Side-chain swaps in a minibinder against a small ubiquitin-related modifier

The binder covered a lysine-rich surface on a small ubiquitin-related modifier (SUMO) from Chlamydomonadales: an exposed strand, the helix beside it, and the N-terminal stretch. The binder itself was a helical protein of 88 residues. Nothing here was measured, as every structure and outcome came from a prediction model.

Target sequence: MADVKAEAKAEVINITIKTSDGEVAFKIKKSTKMSKVFAAYAQKKGVPEGHYRFVLDGARIGNDVTAAEIGLEDGDSIDAYVEQLGG

Starting binder: SARLIYAVVDTFEVSAKVSDGLESKIFITAANLLKEAAKEGKEKALVKIEKIAREYLRLGKENPKHADVYYSIANSVADLYEEVAAEN

Co-folded model of the target and the binder:
């Protein structure tokens, strides 16, 4: 399969969202709106939108930005924190 | 094994949700093909996984507008092949 990997280069990036519950991997374009990514994460976790806040390199990520606008690169991880701990 | 294959299926399914139109369907089609491979024993699963990786590489070469998605899928499926092949 090394020949496939050598030829299959793409600008779609692989990122993860990490919480205490685990990680979810996404394939996204740099033009992807982060609100779509966060909505899909919340749906995967079975929680409402707004349940988590999302942080990259110590800075909270807004909903109305693209992956490119926040400088996301292939292999980057986003940390997710529950907005209302304890319940 | 089915566990390794379904990790990739899950990635493709969430990626489909953040993709537009045809590219969403490209991810879902790949996920469904992997689900069929997951029903097989290791040897037959590897045959199907390799076929998927090579088909998606070919599709990327033939479809420049969507090549990024096809190649990303081909790459992930190629990685999956190697992981499944390395299982005991």
């Amino acid at each position: 399969m090394a020949d496939v990997k050598a030829e299959a280069k793409a600008e779609v990036i692989n990122i993860t969202i990490k919480t205490s519950d685990g990680e979810v991997a996404f394939k996204i374009k740099k033009s992807t709106k982060m609100s779509k990514v966060f909505a899909a994460y919340a749906q995967k976790k079975g929680v409402p939108e707004g349940h988590y806040r999302f942080v990259l390199d110590g800075a909270r990520i807004g909903n109305d930005v693209t992956a490119a606008e926040i400088g996301l690169e292939d292999g980057d991880s986003i940390d997710a924190y529950v907005e209302q701990l304890g319940g | 094994s089915a566990r390794l294959i379904y990790a990739v299926v899950d990635t493709f399914e969430v990626s489909a949700k953040v993709s537009d139109g045809l590219e969403s369907k490209i991810f879902i089609t790949a996920a469904n093909l992997l689900k069929e491979a997951a029903k097989e024993g290791k040897e037959k699963a590897l045959v199907k996984i390799e076929k998927i990786a090579r088909e998606y590489l070919r599709l990327g070469k033939e479809n420049p507008k969507h090549a990024d998605v096809y190649y990303s899928i081909a790459n992930s499926v190629a990685d999956l092949y190697e992981e499944v092949a390395a299982e005991n």

The binder's first helix lay along target residues Val24 to Lys27 and the helix carrying Lys36 to Lys44. Its third and fourth helices met the target's N-terminal stretch, with the fourth also reaching Lys27. Each round made one or more swaps in the parent sequence, meaning the best binder up to that point.

Round 1. Isoleucine went in place of Glu23, a second-helix residue that formed a salt bridge with target Lys29. With this swap, the parent sequence was predicted to remain the better binder. The model found no reliable pose for the variant. Isoleucine cannot pair with a positive charge, so losing the bridge was the likely cost.

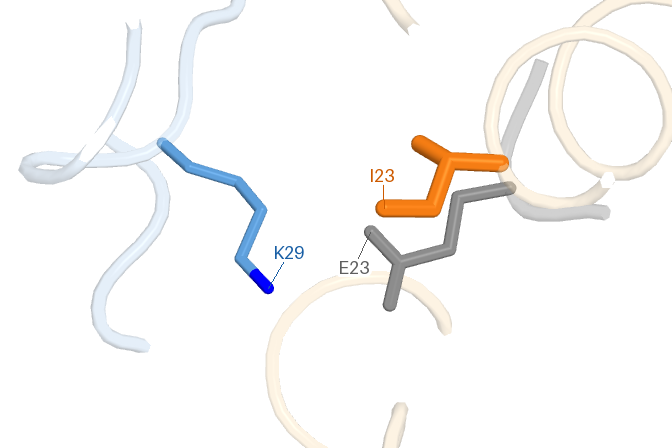
Isoleucine in place of Glu23 near target Lys29, with the old side chain gray, the new one orange and target residues blue. In every panel, a dashed line is a polar contact in that particular model; the description keeps to bonds found in a majority of the models.

Round 2. Threonine went in place of Ser15, and glycine in place of Glu82. Ser15, in the first helix, rested against target Lys27 and hydrogen-bonded to its backbone; Glu82, in the fourth, touched target Met1 and paired with Lys5. From what the model said, the swaps likely diminished binding. No dependable complex emerged. Glycine removes the charge and tends to loosen helices, but either swap could have been responsible.

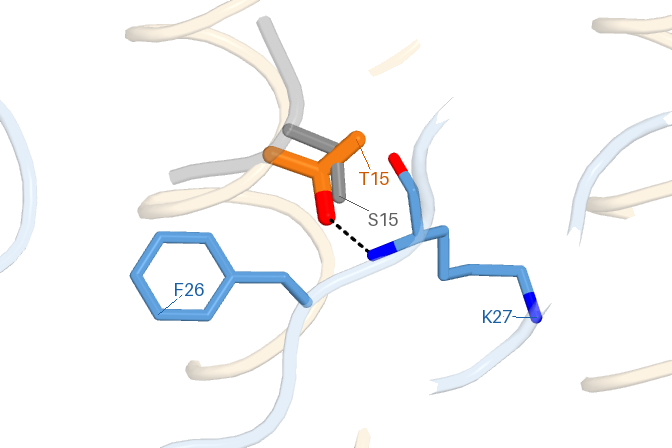
Threonine in place of Ser15, with target Phe26 and Lys27.

Round 3. Lysine went in place of Glu23, the partner of target Lys29. Predicted binding dropped, and the binder's placement became uncertain. Two positive charges would now face each other, which, together with the isoleucine result, suggested that this position needed its acid.

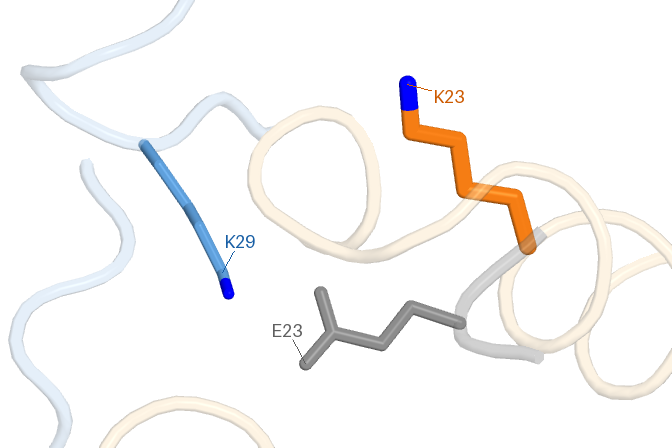
Lysine in place of Glu23, laid onto the earlier design's pose beside target Lys29.

Round 4. Proline went in place of Phe27, and glutamate in place of Asp79. The binder's Phe27 leaned on the target's Lys27, while Asp79 bridged to target Lys5. The computed affinity trailed the parent's, with no trustworthy pose. Proline within the second helix was the natural suspect, since it breaks backbone hydrogen bonding, but the longer acid was never tested alone.

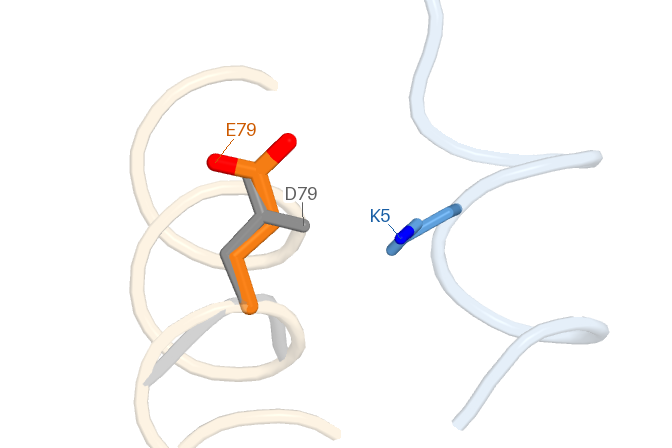
Glutamate in place of Asp79, laid onto the earlier design's pose beside target Lys5.

Round 5. Threonine went in place of Ser15 by itself, at the hydrogen bond to the backbone of target Lys27. Against the parent sequence, it likely lost on binding. The model could not place this variant firmly. Threonine keeps the hydroxyl but adds a methyl branch, so the fit against the strand was probably too close for anything bulkier than serine.

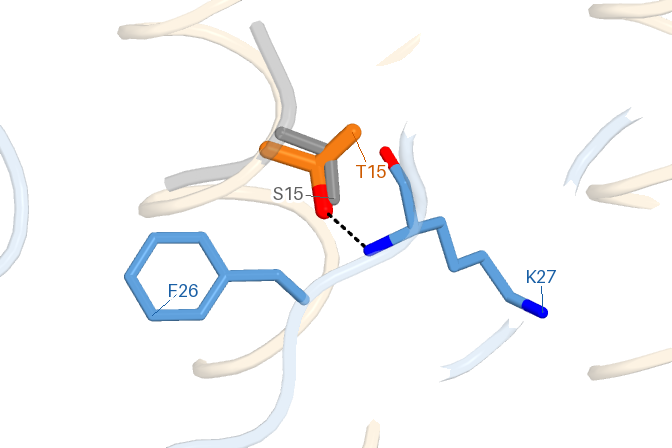
Threonine in place of Ser15 as a lone swap, with target Phe26 and Lys27.

Round 6. Glutamate went in place of Lys61, and phenylalanine in place of Ser72. Lys61, in the third helix, paired with target Glu7; Ser72, in the fourth, touched target Val12 and hydrogen-bonded to Lys27. Together they were a predicted setback for binding, and no clear pose resulted. Charge repulsion at the first site and a lost hydroxyl at the second were both plausible causes.

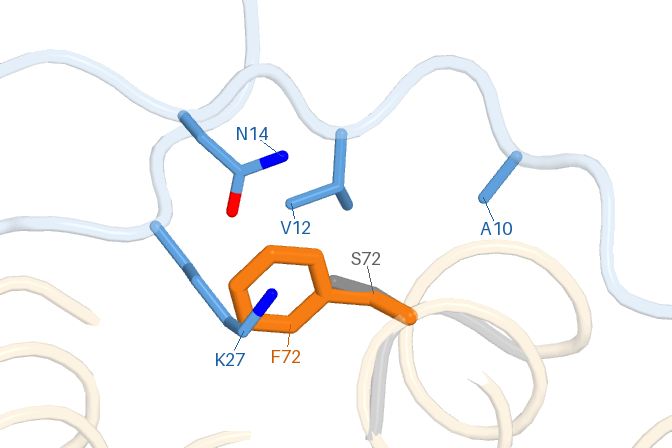
Phenylalanine in place of Ser72, laid onto the earlier design's pose near target Ala10, Val12, Asn14 and Lys27.

Round 7. Tryptophan went in place of Ser76, another fourth-helix hydrogen-bond partner of target Lys27. The model expected the parent sequence to stay the stronger binder, and gave no convincing complex. The large ring probably crowded Lys27 while removing the hydroxyl that had held it.

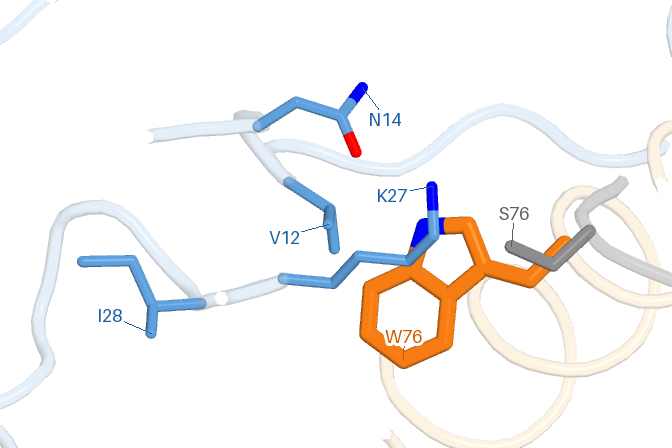
Tryptophan in place of Ser76, with target Val12, Asn14, Lys27 and Ile28.

Round 8. Lysine went in place of Ala7, and tyrosine in place of Arg54. Ala7, in the first helix, had no consistent target contact; Arg54, in the third, bridged to target Asp3 and touched Val4. By the model's account, the pair likely enhanced binding, and it became the parent sequence. Tyr54 lay against target Met1, Asp3 and Val4 and hydrogen-bonded to Asp3, while Lys7 found no regular partner. Broader coverage of the N-terminus may have helped, though an indirect effect of Lys7 remained possible.

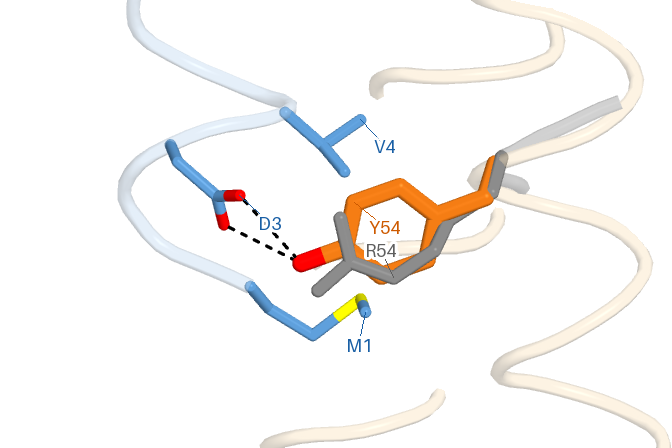
Tyrosine in place of Arg54, with target Met1, Asp3 and Val4.

Round 9. Tyrosine went in place of Ser15, and tryptophan in place of Ser76. Both serines hydrogen-bonded to target Lys27. Predicted binding fell steeply, and no reliable pose was found. Each position had already fared poorly with a larger residue, so two aromatic rings probably overfilled the space around that lysine.

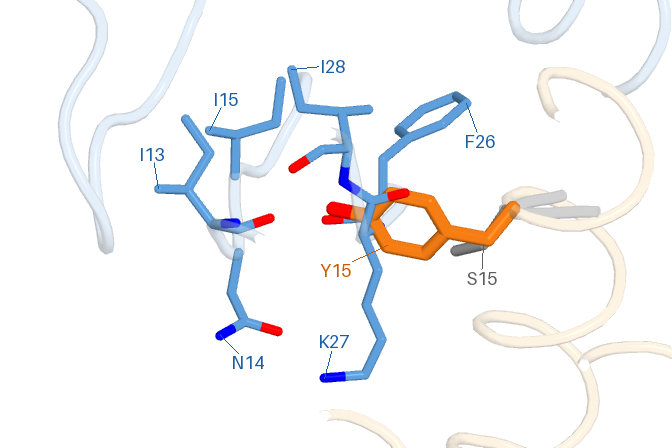
Tyrosine in place of Ser15, laid onto the earlier design's pose near target Ile13 to Ile15 and Phe26 to Ile28.

Round 10. Valine went in place of Thr11, and alanine in place of Ser72. Thr11, in the first helix, touched target Ala25; Ser72 touched target Val12 and hydrogen-bonded to Lys27. The modelled affinity fell far short of the parent's, leaving the pose unresolved. Both swaps removed a hydroxyl without adding bulk, which pointed to lost polar interactions, though neither was isolated.

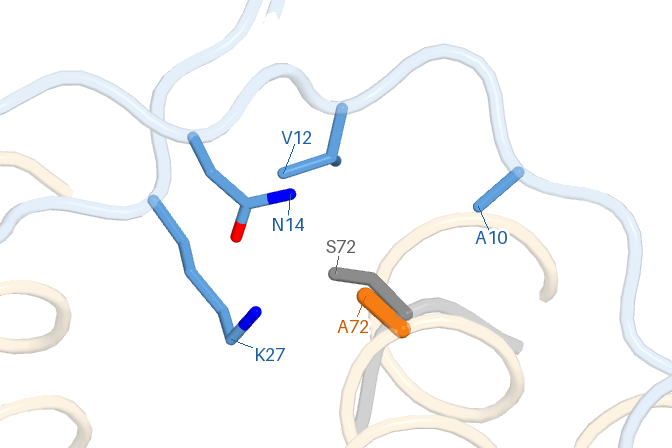
Alanine in place of Ser72, with target Ala10, Val12, Asn14 and Lys27.

Round 11. Isoleucine went in place of Val14, and lysine in place of Tyr54. Val14, in the first helix, sat against target Val24, Phe26 and Lys44; Tyr54 covered target Met1, Asp3 and Val4. Against the parent sequence, the pair likely won on binding by a wide margin, and both were carried forward. Ile14 kept valine's partners and also reached target Ala40, while Lys54 touched only Val4. Binder Asn75 gained a hydrogen bond to the backbone of target Ala6, and binder Asp10 lost its bridge to Lys44. Better filling of the hydrophobic groove between strand and helix was an attractive explanation, but the credit could not be divided.

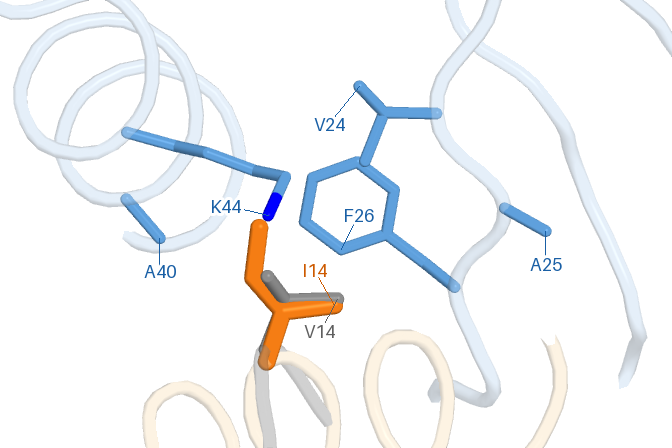
Isoleucine in place of Val14, with target Val24, Ala25, Phe26, Ala40 and Lys44.

Round 12. Tyrosine went in place of Asp20, a loop residue that bridged to target Lys36. This was a large predicted setback for binding. The ring still touched Lys36, but the charge pairing vanished, as did the hydrogen bond from binder Asn75 to target Ala6. A regained bridge from binder Lys61 to target Glu7 evidently did not compensate. Lys36 seemed to need a countercharge more than a covering ring.

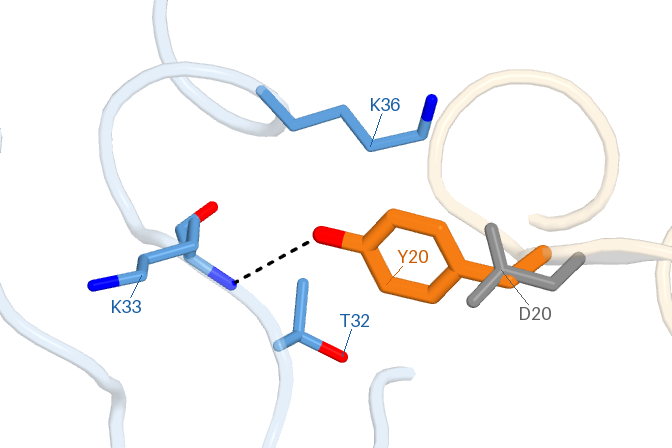
Tyrosine in place of Asp20, with target Thr32, Lys33 and Lys36.

Round 13. Arginine went in place of Lys54, and leucine in place of Asp68. Lys54 touched target Val4; Asp68, in the fourth helix, lay against target Lys9, Glu11 and Val12. The parent sequence was predicted to be much the better binder, and the variant had no settled pose. Arginine had been compatible with a pose in the starting binder, so suspicion leaned toward leucine on this mostly polar patch, without proof.

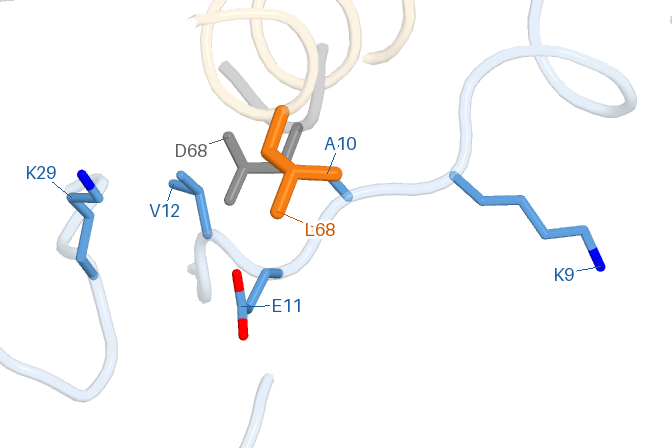
Leucine in place of Asp68, with target Lys9 to Val12 and Lys29.

Round 14. Tyrosine went in place of Val18, and glutamate in place of Tyr71. Val18, in the first helix, nestled against target Phe26, Lys36 and Val37; Tyr71, in the fourth, touched target Ala6. According to the model, the swaps likely weakened binding. Yet Tyr18 additionally reached target Ile28 and Ala40 and hydrogen-bonded to the Lys27 backbone, and Glu71 bridged to target Lys9. Meanwhile, binder Asp20 lost its bridge to Lys36, and Ser15 no longer rested against Lys27. The gains may have come at the expense of more valuable contacts.

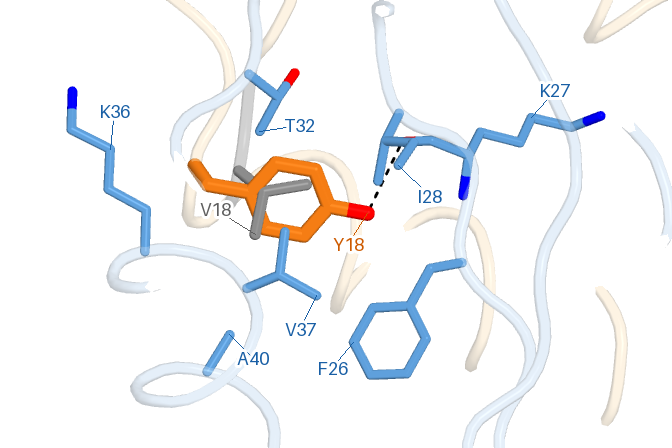
Tyrosine in place of Val18, with target Phe26 to Ile28, Thr32, Lys36, Val37 and Ala40.

Round 15. Isoleucine went in place of Val18, next to target Phe26, Lys36 and Val37. Computed binding dropped sharply. Ile18 traded Phe26 for target Ile28, and binder Ile14 slipped off target Val24. As with tyrosine, extra bulk here may have shifted the first helix, although these modest contact changes did not fully explain the size of the loss.

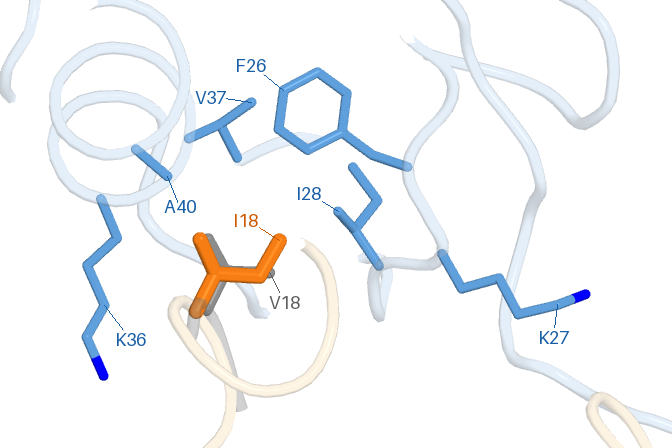
Isoleucine in place of Val18, with target Phe26 to Ile28, Lys36, Val37 and Ala40.

Round 16. Arginine went in place of Ile14, and tyrosine in place of Glu23. Ile14 sat among target Val24, Phe26, Ala40 and Lys44, and Glu23 paired with target Lys29. The expected affinity lagged far behind the parent's, with no credible pose. Putting a positive charge in a greasy groove beside a lysine could have done this, as could losing the bridge.

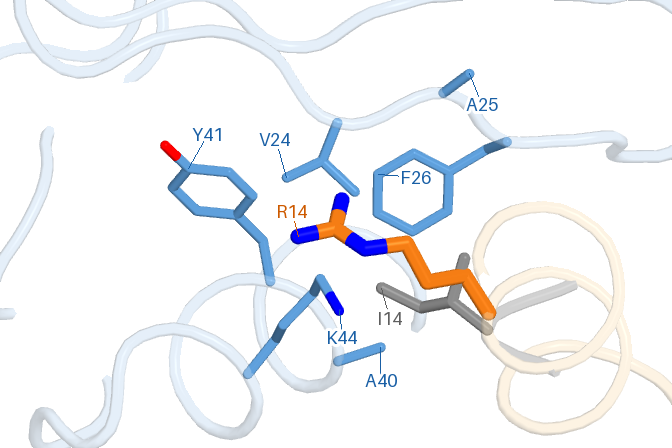
Arginine in place of Ile14, laid onto the earlier design's pose near target Val24 to Phe26, Ala40, Tyr41 and Lys44.

Round 17. Phenylalanine went in place of Ser19, a loop residue that only grazed target Lys36. Against the parent sequence, it likely won on binding, and it was kept. Phe19 spread across target Val12, Lys27, Ile28 and Lys29. Binder Thr11 picked up target Phe26 as Val18 let go of it. The ring probably buried unused nonpolar surface, including the lysines' hydrocarbon stems, without sacrificing a salt bridge.

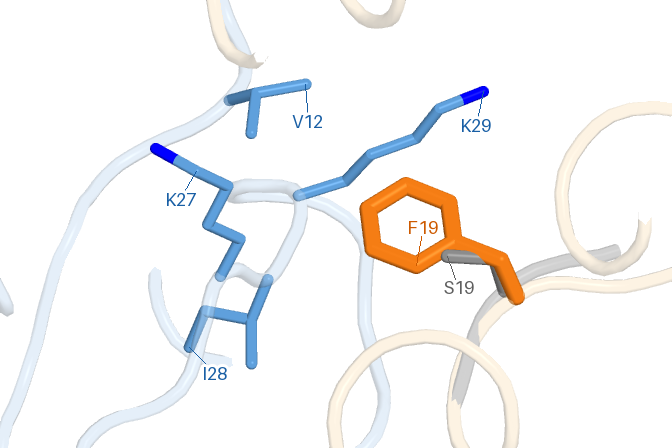
Phenylalanine in place of Ser19, with target Val12, Lys27, Ile28 and Lys29.

Round 18. Isoleucine went in place of Glu23, and threonine in place of Ser72. Glu23 bridged to target Lys29; Ser72 touched target Val12 and hydrogen-bonded to Lys27. The combination was a major setback for predicted binding. Ile23 scarcely reached Lys29, and Thr72 stayed against Val12 and Lys27 but lost the hydrogen bonding. Both polar losses probably mattered, though only the isoleucine had been tried alone.

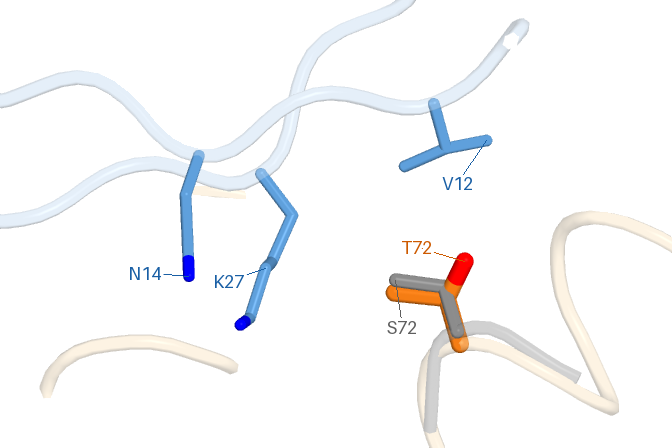
Threonine in place of Ser72, with target Val12, Asn14 and Lys27.

The best design overall came from round 17, with lysine in place of Ala7, isoleucine in place of Val14, phenylalanine in place of Ser19 and lysine in place of Arg54. It was predicted to bind far better than the starting binder, with a confidently modelled interface.

Final binder: SARLIYKVVDTFEISAKVFDGLESKIFITAANLLKEAAKEGKEKALVKIEKIAKEYLRLGKENPKHADVYYSIANSVADLYEEVAAEN

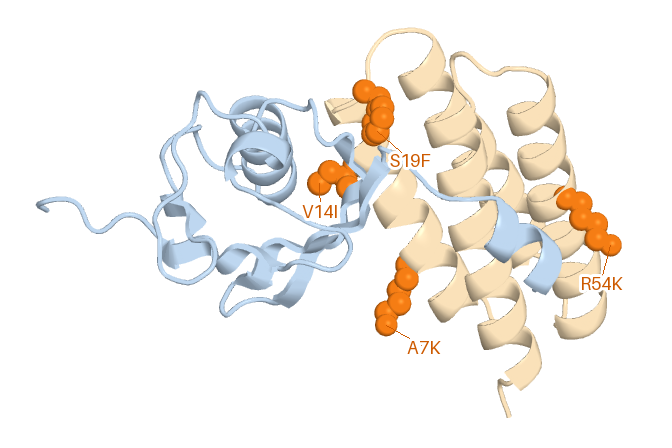
The whole final complex, with the target pale blue, the binder pale orange and side chains that differ from the start as orange spheres.

The predictions favored a closely fitted hydrophobic center: binder Ile14 between target Val24, Phe26 and Ala40, a compact Val18 against target Lys36 and Val37, and an aromatic ring at binder position 19 over target Val12 and Ile28. Around it, they favored serines at binder positions 15, 72 and 76 to hydrogen-bond with target Lys27, and acids at 20 and 23 to meet target Lys36 and Lys29. Evidence for Ser72 and Ile14 came only from paired swaps. The fourth helix also held the target's N-terminus, with Asp79 bridging to Lys5, while position 54 ended without a steady contact.

The predictions argued against enlarging those serines or Val18, and against neutralizing or reversing the acids at 20 and 23. Extra contacts alone were no guarantee: the one swap that helped by itself added a ring where the old side chain had been doing little.